Q: Which surface of the target, AGR378Cp from Eremothecium, does this nanobody cover?

The target sequence is MAGSEVARRPVQIAEFKTAVRELSQQELAAARQALEARARQLARTSERLARHVQELEQQEGEGGNLALFRTSLRENEVVLGNCRERLEAVGLEEEFRGYAGATAADGRPQKQARAHN

The starting nanobody is QVQLQESGGGLVQAGGSLRLSCAASGSFFDPNIMGWYRQAPGKLRELVAAITLLGNAQYADSVKGRFTISRDNAKNTVYLQMNSLKAEDTAVYYCNAEDVDPDGPKSYWGQGTQVTVSS

This is the structural model for those sequences.
Amino acid sequence: MAGSEVARRPVQIAEFKTAVRELSQQELAAARQALEARARQLARTSERLARHVQELEQQEGEGGNLALFRTSLRENEVVLGNCRERLEAVGLEEEFRGYAGATAADGRPQKQARAHN
Amino acid sequence: QVQLQESGGGLVQAGGSLRLSCAASGSFFDPNIMGWYRQAPGKLRELVAAITLLGNAQYADSVKGRFTISRDNAKNTVYLQMNSLKAEDTAVYYCNAEDVDPDGPKSYWGQGTQVTVSS
Repeated sequence: MAGSEVARRPVQIAEFKTAVRELSQQELAAARQALEARARQLARTSERLARHVQELEQQEGEGGNLALFRTSLRENEVVLGNCRERLEAVGLEEEFRGYAGATAADGRPQKQARAHN
Repeated sequence: QVQLQESGGGLVQAGGSLRLSCAASGSFFDPNIMGWYRQAPGKLRELVAAITLLGNAQYADSVKGRFTISRDNAKNTVYLQMNSLKAEDTAVYYCNAEDVDPDGPKSYWGQGTQVTVSS
């Protein structure tokens, strides 16, 4: 499972892509699995928030809480989008390693081939 | 079980400041909204301030400019910085968390902390 600093602090996607290149095959697979699980949870949370917002919209004259839940829904959608962007980056790295694996004949991980300038 | 624990209340002179804290405990709890309500004797409980997971805040008009809400998501803790306190701010202050789970929305409340502003 990805560490808490990856889950808590939103890093720029470019920094994430760089970090992904340094992962072992096992770490890369674990990262994909964790991001998939997180995306499913976030999607379910968005569905629940959207349902609650709809319920509040049907109530007469209720203040404050509707605006807070609308904001919470929009925020959850942003986090979900960021999670899916990271999943895409992991998928591209997995594809790259599959292609590059046929060319790395010395038994070393593909990241050594990349680290060579 | 989710539990909310307030701290930081007490007696303060008018014009003074207090900082309230509320820590939420419970495994895998990450509430969408945390906030503060207050209730003076004989009055209805009213919203003071609330803040979303990413830091968007709402304030009651009566405290705007004097109170600041913030949250530390790593600690599941919400804070209320109360400046320029007035006698009208005297009340029990309750921490609140709002979340949505599979069975529907859930509201959680602390036991309250007394704030008393002397003139």

A: It covers a helical surface formed by target residues R48, L49 and H52 together with L68, F69, T71 and E75. CDR3 meets the first group and F69, CDR1 rests on L68 and F69, and CDR2 spans L68, T71 and E75. Numbering is sequential along each chain, with no antibody scheme. All structures and outcomes here are computed views of the interface, not laboratory measurements.

Q: In the binder's CDR2, Q58 rests against target L68. What does Q58W do?

A: It ranks lower than the starting design. No reliable binding arrangement emerges, so there are no new contacts to interpret. The large indole ring may be hard to fit beside L68.

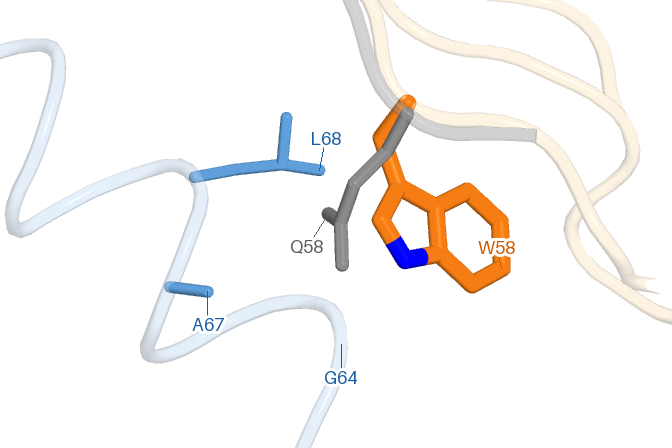
Q58W near target G64, A67 and L68, with the old side chain gray, the new one orange and target residues blue. The close-ups each come from a single predicted structure, whose polar contacts are dashed; the text goes by what most predictions agree on, which may be fewer bonds.

Q: L54 in CDR2 touches target E75 and makes a backbone hydrogen bond to it, while E98 in CDR3 touches target F69. What about L54D with E98M?

A: Predicted binding is far weaker, and the nanobody cannot be placed with confidence. Aspartate could repel the similarly charged E75, but its effect cannot be separated from that of E98M.

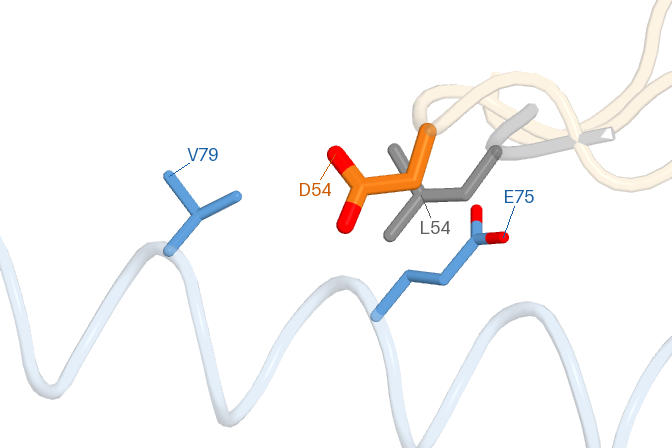
L54D beside target E75 and V79.

Q: And if that leucine beside target E75 changes alone, as L54Y?

A: This variant ranks higher and becomes the best design so far. Y54 lacks the backbone hydrogen bond but lies against both E75 and V79 of the target, and binder N56 now also packs against E75. The broad ring probably covers this part of the helix better than leucine.

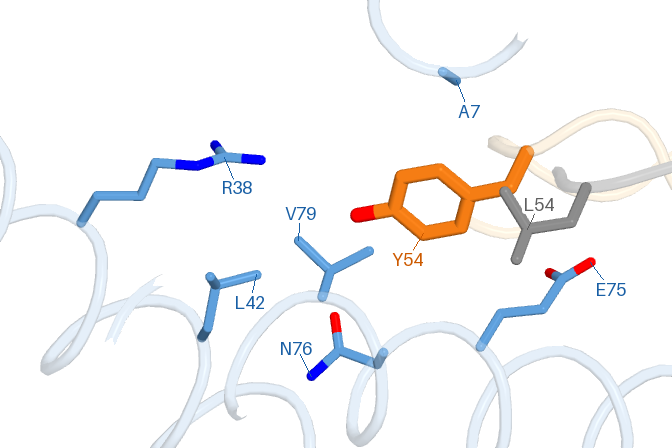
L54Y among target L42, E75, N76 and V79.

Q: P105 in CDR3 sits against target H52. How does P105V compare?

A: It ranks about level with the best design so far, so proline stays. Valine keeps H52 and also reaches target F69, an added contact that brings no evident benefit.

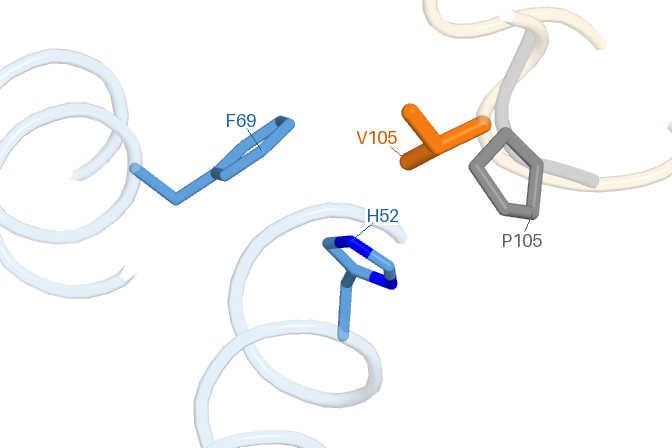
P105V with target H52 and F69.

Q: N56 in CDR2 touches target T71 and E75 and hydrogen-bonds to the latter. What happens with N56T?

A: The predicted effect is positive, and the replacement is carried forward alongside L54Y. Threonine keeps the T71 contact and the E75 hydrogen bond. Binder N32 gains target L49, while binder A50 and T52 lose L68 and T71 respectively. Those trades give no clear explanation, though the less flexible threonine may hold its hydrogen bond at lower cost.

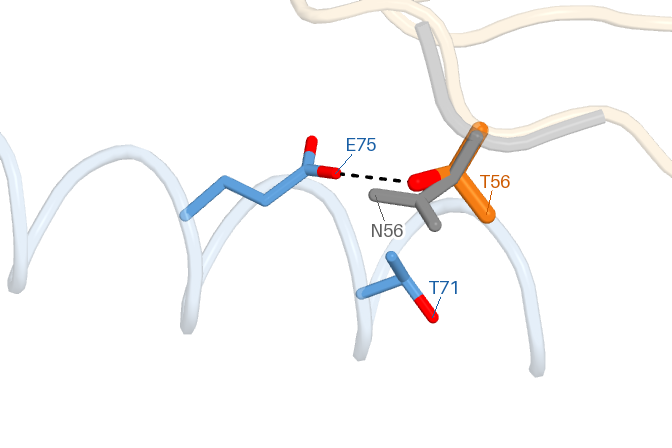
N56T next to target T71 and E75.

Q: Binder Y54 now covers target E75 and V79. What does Y54H give?

A: It is predicted to bind worse, so tyrosine remains. Histidine keeps both contacts and hydrogen-bonds to target N76, and binder N32 gains a hydrogen bond to target S72. Tyrosine's larger surface may be worth more than these bonds, since polar groups must give up water to form them.

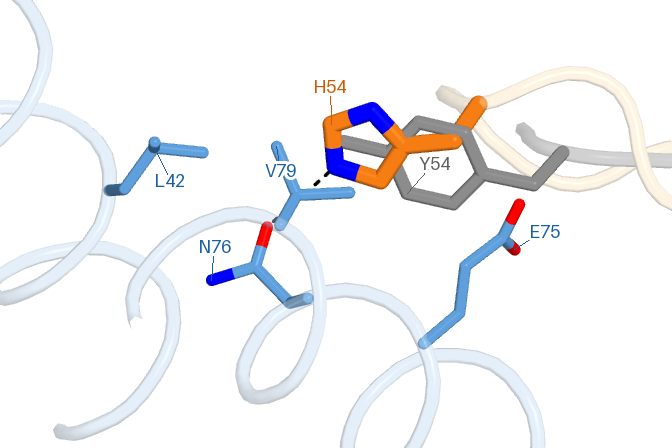
Y54H among target L42, E75, N76 and V79.

Q: I33 in CDR1 lies on target L68 and F69. How does I33L fare?

A: Predicted binding is essentially unchanged, and isoleucine stays. Leucine holds both contacts and adds target N65. The two isomers seem to suit this hydrophobic patch equally.

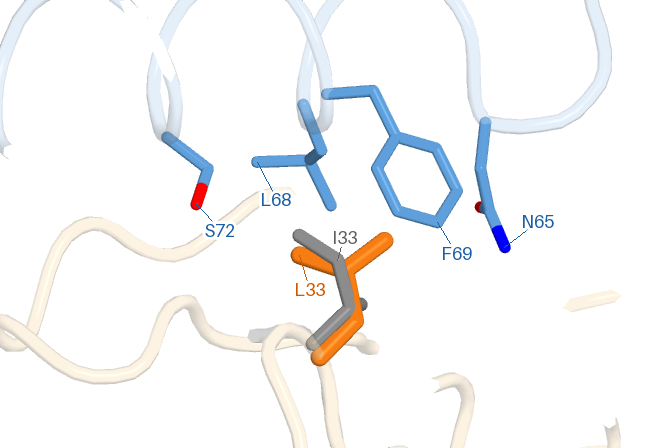
I33L facing target N65, L68, F69 and S72.

Q: In CDR3, E98 contacts target F69, and D101 only grazes target R48. What about E98Q with D101R?

A: The pair makes a better predicted binder, and both replacements join the best design so far. Q98 keeps F69 and hydrogen-bonds to target N65, while R101 still only grazes R48. Binder A50 and T52 regain L68 and T71. A neutral amide plausibly suits the neighborhood of F69 better than a carboxylate, but neither replacement is tested alone, so neither can take the credit.

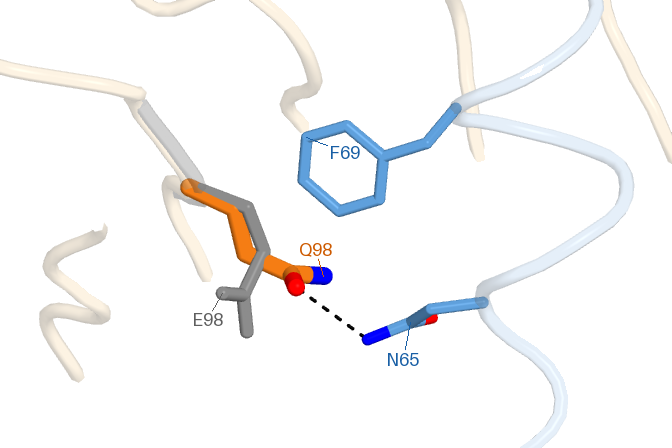
E98Q beside target N65 and F69.

Q: Binder Q58 still leans on target L68. What is the effect of Q58K?

A: The ranking hardly moves, and glutamine is retained. Lysine also rests on L68. Given the tryptophan result, this position may accept slim, flexible side chains more readily than a bulky ring.

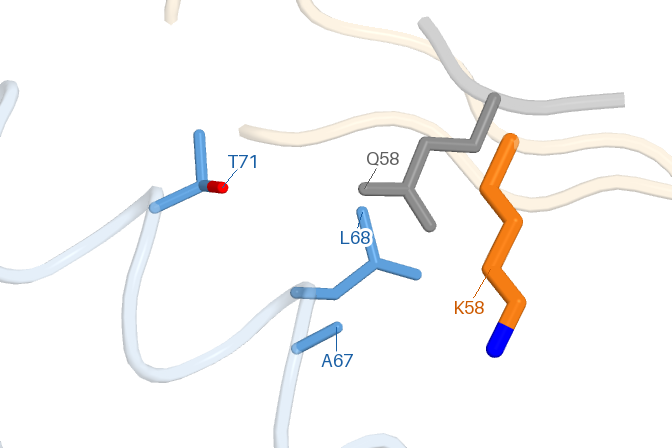
Q58K near target A67, L68 and T71.

Q: What about P105G, at the CDR3 proline that meets target H52?

A: Predicted binding is weaker, so it is dropped. Glycine scarcely reaches H52. Binder T52 loses target T71, although Y54 gains packing and a hydrogen bond with target N76. Since valine is tolerated here, the cost probably comes from losing a side chain against H52 or from loosening the loop.

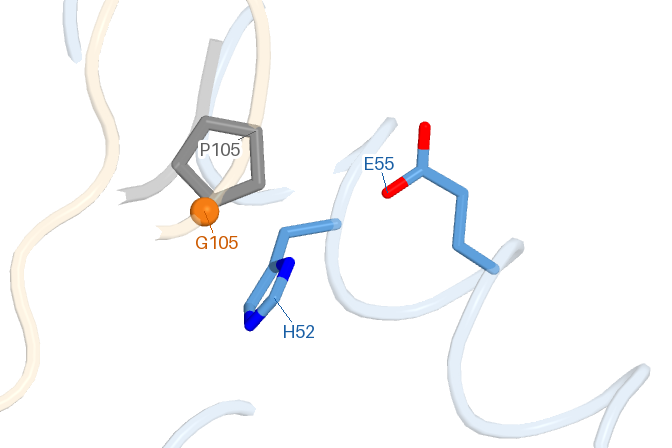
P105G with target H52 and E55.

Q: Binder Y54 at this stage touches target V6, E75 and V79, and P102 in CDR3 touches target R48. How do Y54N and P102Y do together?

A: They rank far lower than the best design so far. N54 keeps only E75, and Y102 makes little contact with R48, though binder V100 adds target F69. Lost packing at either site, or both, could be responsible.

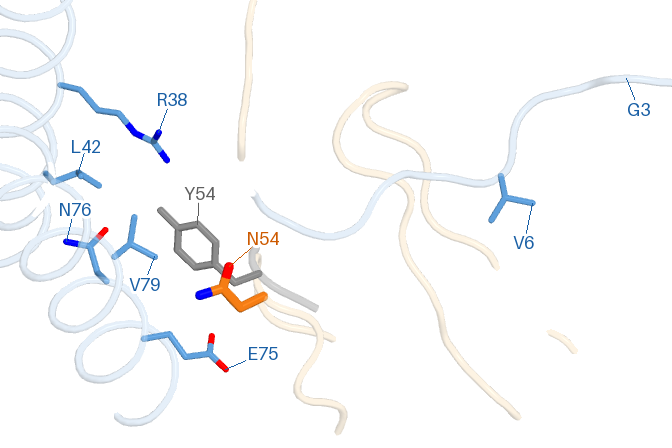
Y54N among target V6, E75, N76 and V79.

Q: V100 in CDR3 nestles against target R48, L49 and H52. What follows from V100M?

A: It yields a poorer predicted binder. Methionine keeps R48 and L49 but trades H52 for F69, and the nanobody shifts on the target. Binder D30 gains a salt bridge to R48 and a hydrogen bond to target T45, while Q98 loses its bond to target N65. Compact valine likely fits a spot that the longer chain cannot occupy without moving its surroundings.

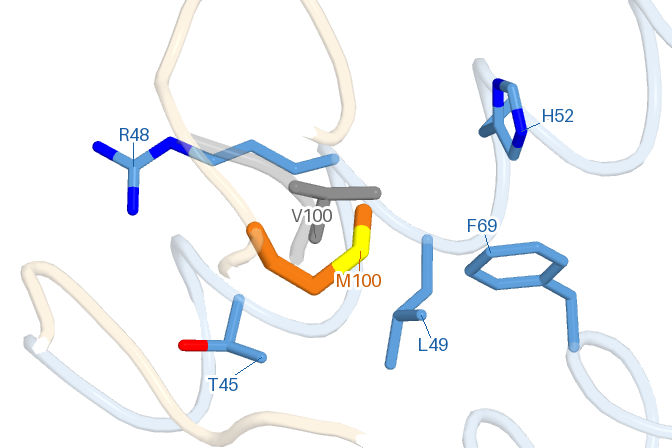
V100M amid target R48, L49, H52 and F69.

Q: T52 in CDR2 touches target T71, S72 and E75, with a hydrogen bond to E75, and binder P105 meets H52. What about T52R with P105I?

A: The predicted effect is negative. R52 keeps T71 and S72 but leaves E75 and hydrogen-bonds to the backbone of target L68, while I105 touches H52 and F69. Binder Y54, T56 and Q98 lose their respective contacts with E75, T71 and N65. Arginine may be too long for this site despite the nearby negative charge, although P105I could contribute.

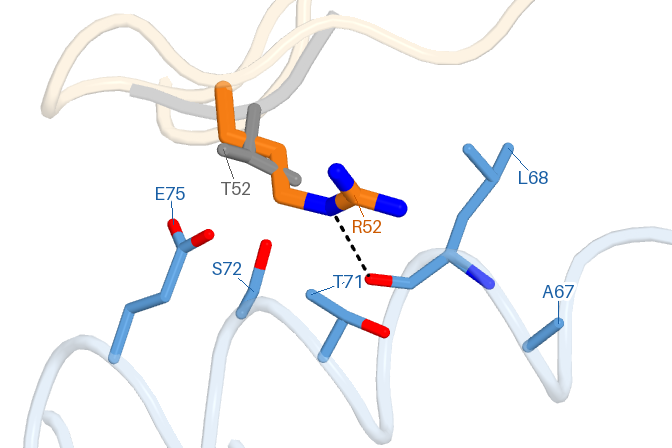
T52R alongside target L68, T71, S72 and E75.

Q: Binder I33 still contacts target L68 and F69. How does I33L fare with E98Q and D101R in place?

A: Again it ranks about the same and is not adopted. Leucine adds target N65 to those contacts, but binder Q98 loses its hydrogen bond there, and A50 and T52 lose target L68 and T71. The gain and losses may roughly cancel.

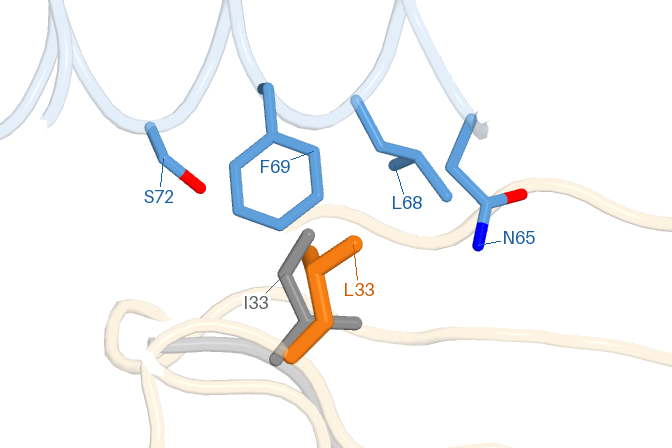
I33L with target N65, L68, F69 and S72.

Q: What if I33F, on that same patch, accompanies Y54E, where the binder's tyrosine covers target V6, E75 and V79?

A: That variant is predicted to bind worse. F33 touches target N65, L68 and F69, while E54 retains only E75. Binder N32 and V100 gain backbone hydrogen bonds to target S72 and R48, and Q98 loses its bond to N65. Exchanging a ring for an acid beside E75 is a plausible cost, but the phenylalanine's share is unknown.

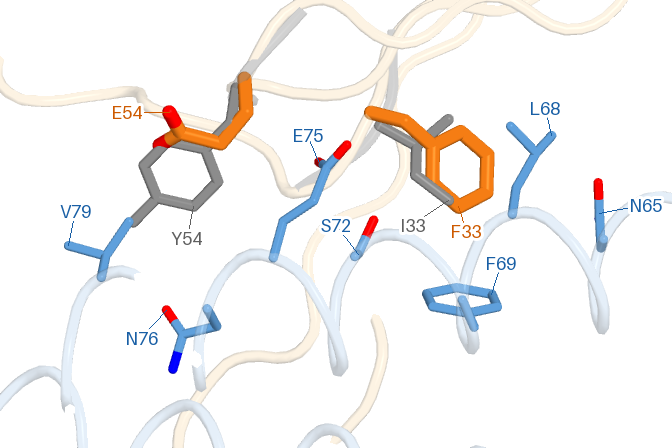
Y54E and I33F near target L68, F69, E75 and V79.

Q: Binder I33 and Q58 both touch target L68, and I33 also touches F69. What does combining I33L and Q58K do?

A: The predicted effect is neutral, leaving the best design so far unchanged. L33 contacts N65, L68 and F69, and K58 stays on L68, while binder A50 and T52 lose L68 and T71. The replacements appear as tolerable together as apart.

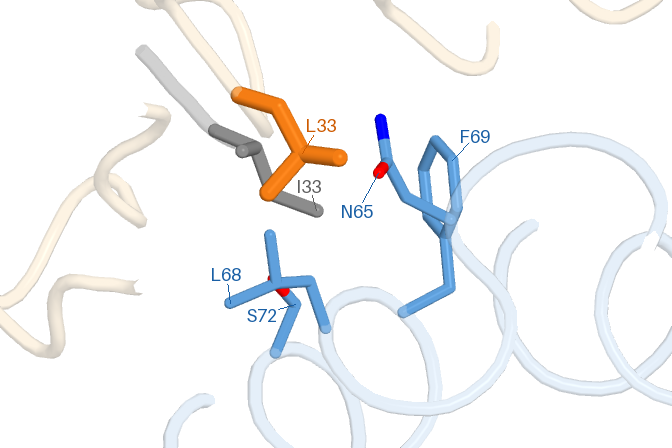
I33L beside target N65, L68, F69 and S72.

Q: A50 in CDR2 lies against target L68, and binder P102 against R48. How about A50E with P102N?

A: Predicted binding is much weaker. E50 still meets L68, but N102 only brushes target R48 and R51. Binder Y54 gains target N76, yet framework Y37 loses its hydrogen bond to N65, and T52 and V100 lose T71 and L49. Pressing a charge against leucine could be costly, as could losing proline's packing and rigidity.

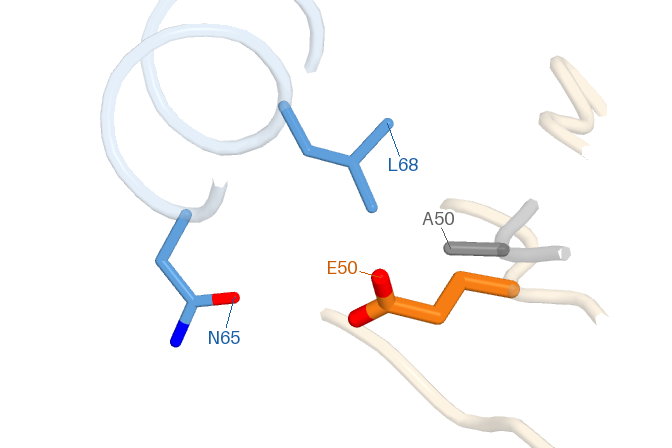
A50E next to target N65 and L68.

Q: L53 in CDR2 has no consistent target contact, while binder P105 rests on H52. What comes of L53F with P105R?

A: The result is a far poorer predicted binder. F53 likewise finds no lasting contact, and R105 touches H52 and F69. Binder Y37 loses its bond to target N65, although P31, Y54 and V100 gain contacts with T45, N76 and F69. The contacts do not explain so large a drop, and either replacement could be responsible.

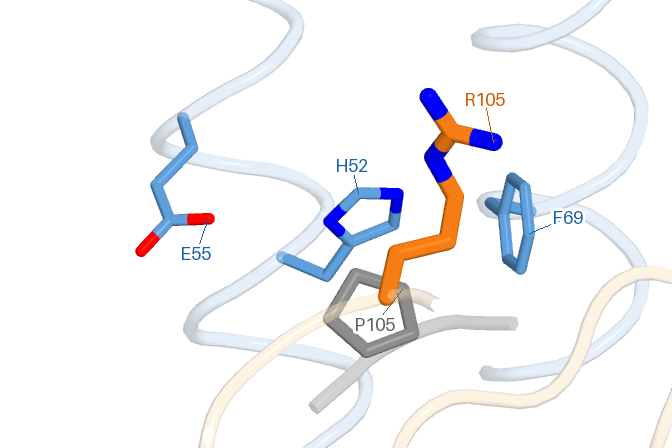
P105R near target H52, E55 and F69.

Q: Which design is best overall?

A: The one carrying L54Y, N56T, E98Q and D101R. It ranks far higher than the start, and its interface is predicted with moderate confidence.

Its sequence is QVQLQESGGGLVQAGGSLRLSCAASGSFFDPNIMGWYRQAPGKLRELVAAITLYGTAQYADSVKGRFTISRDNAKNTVYLQMNSLKAEDTAVYYCNAQDVRPDGPKSYWGQGTQVTVSS

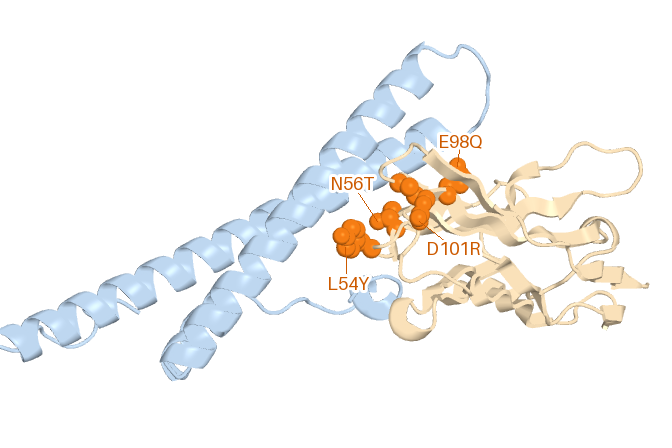
The final complex, with the target pale blue, the binder pale orange and side chains that differ from the start as orange spheres.

Q: What does this target want from a binder?

A: The predictions favor tyrosine at binder position 54, covering target V6, E75 and V79, and threonines at 52 and 56 that hydrogen-bond to E75. Around target L68 and F69, they favor isoleucine or leucine at 33, alanine at 50 and glutamine or lysine at 58. Binder Y37 and Q98 supply hydrogen bonds to target N65, though Q98 is supported only together with R101. Against target R48, L49 and H52, they favor compact nonpolar residues in CDR3: V100, P102, and proline or valine at 105.

They disfavor histidine at 54, tryptophan at 58, methionine at 100 and glycine at 105. With less certainty, because the evidence comes from paired replacements, they also disfavor acids at 50 or 54, arginine at 52 or 105, and giving up P102. Extra contacts alone do not ensure stronger predicted binding, and a side chain's fit to its site appears to matter more.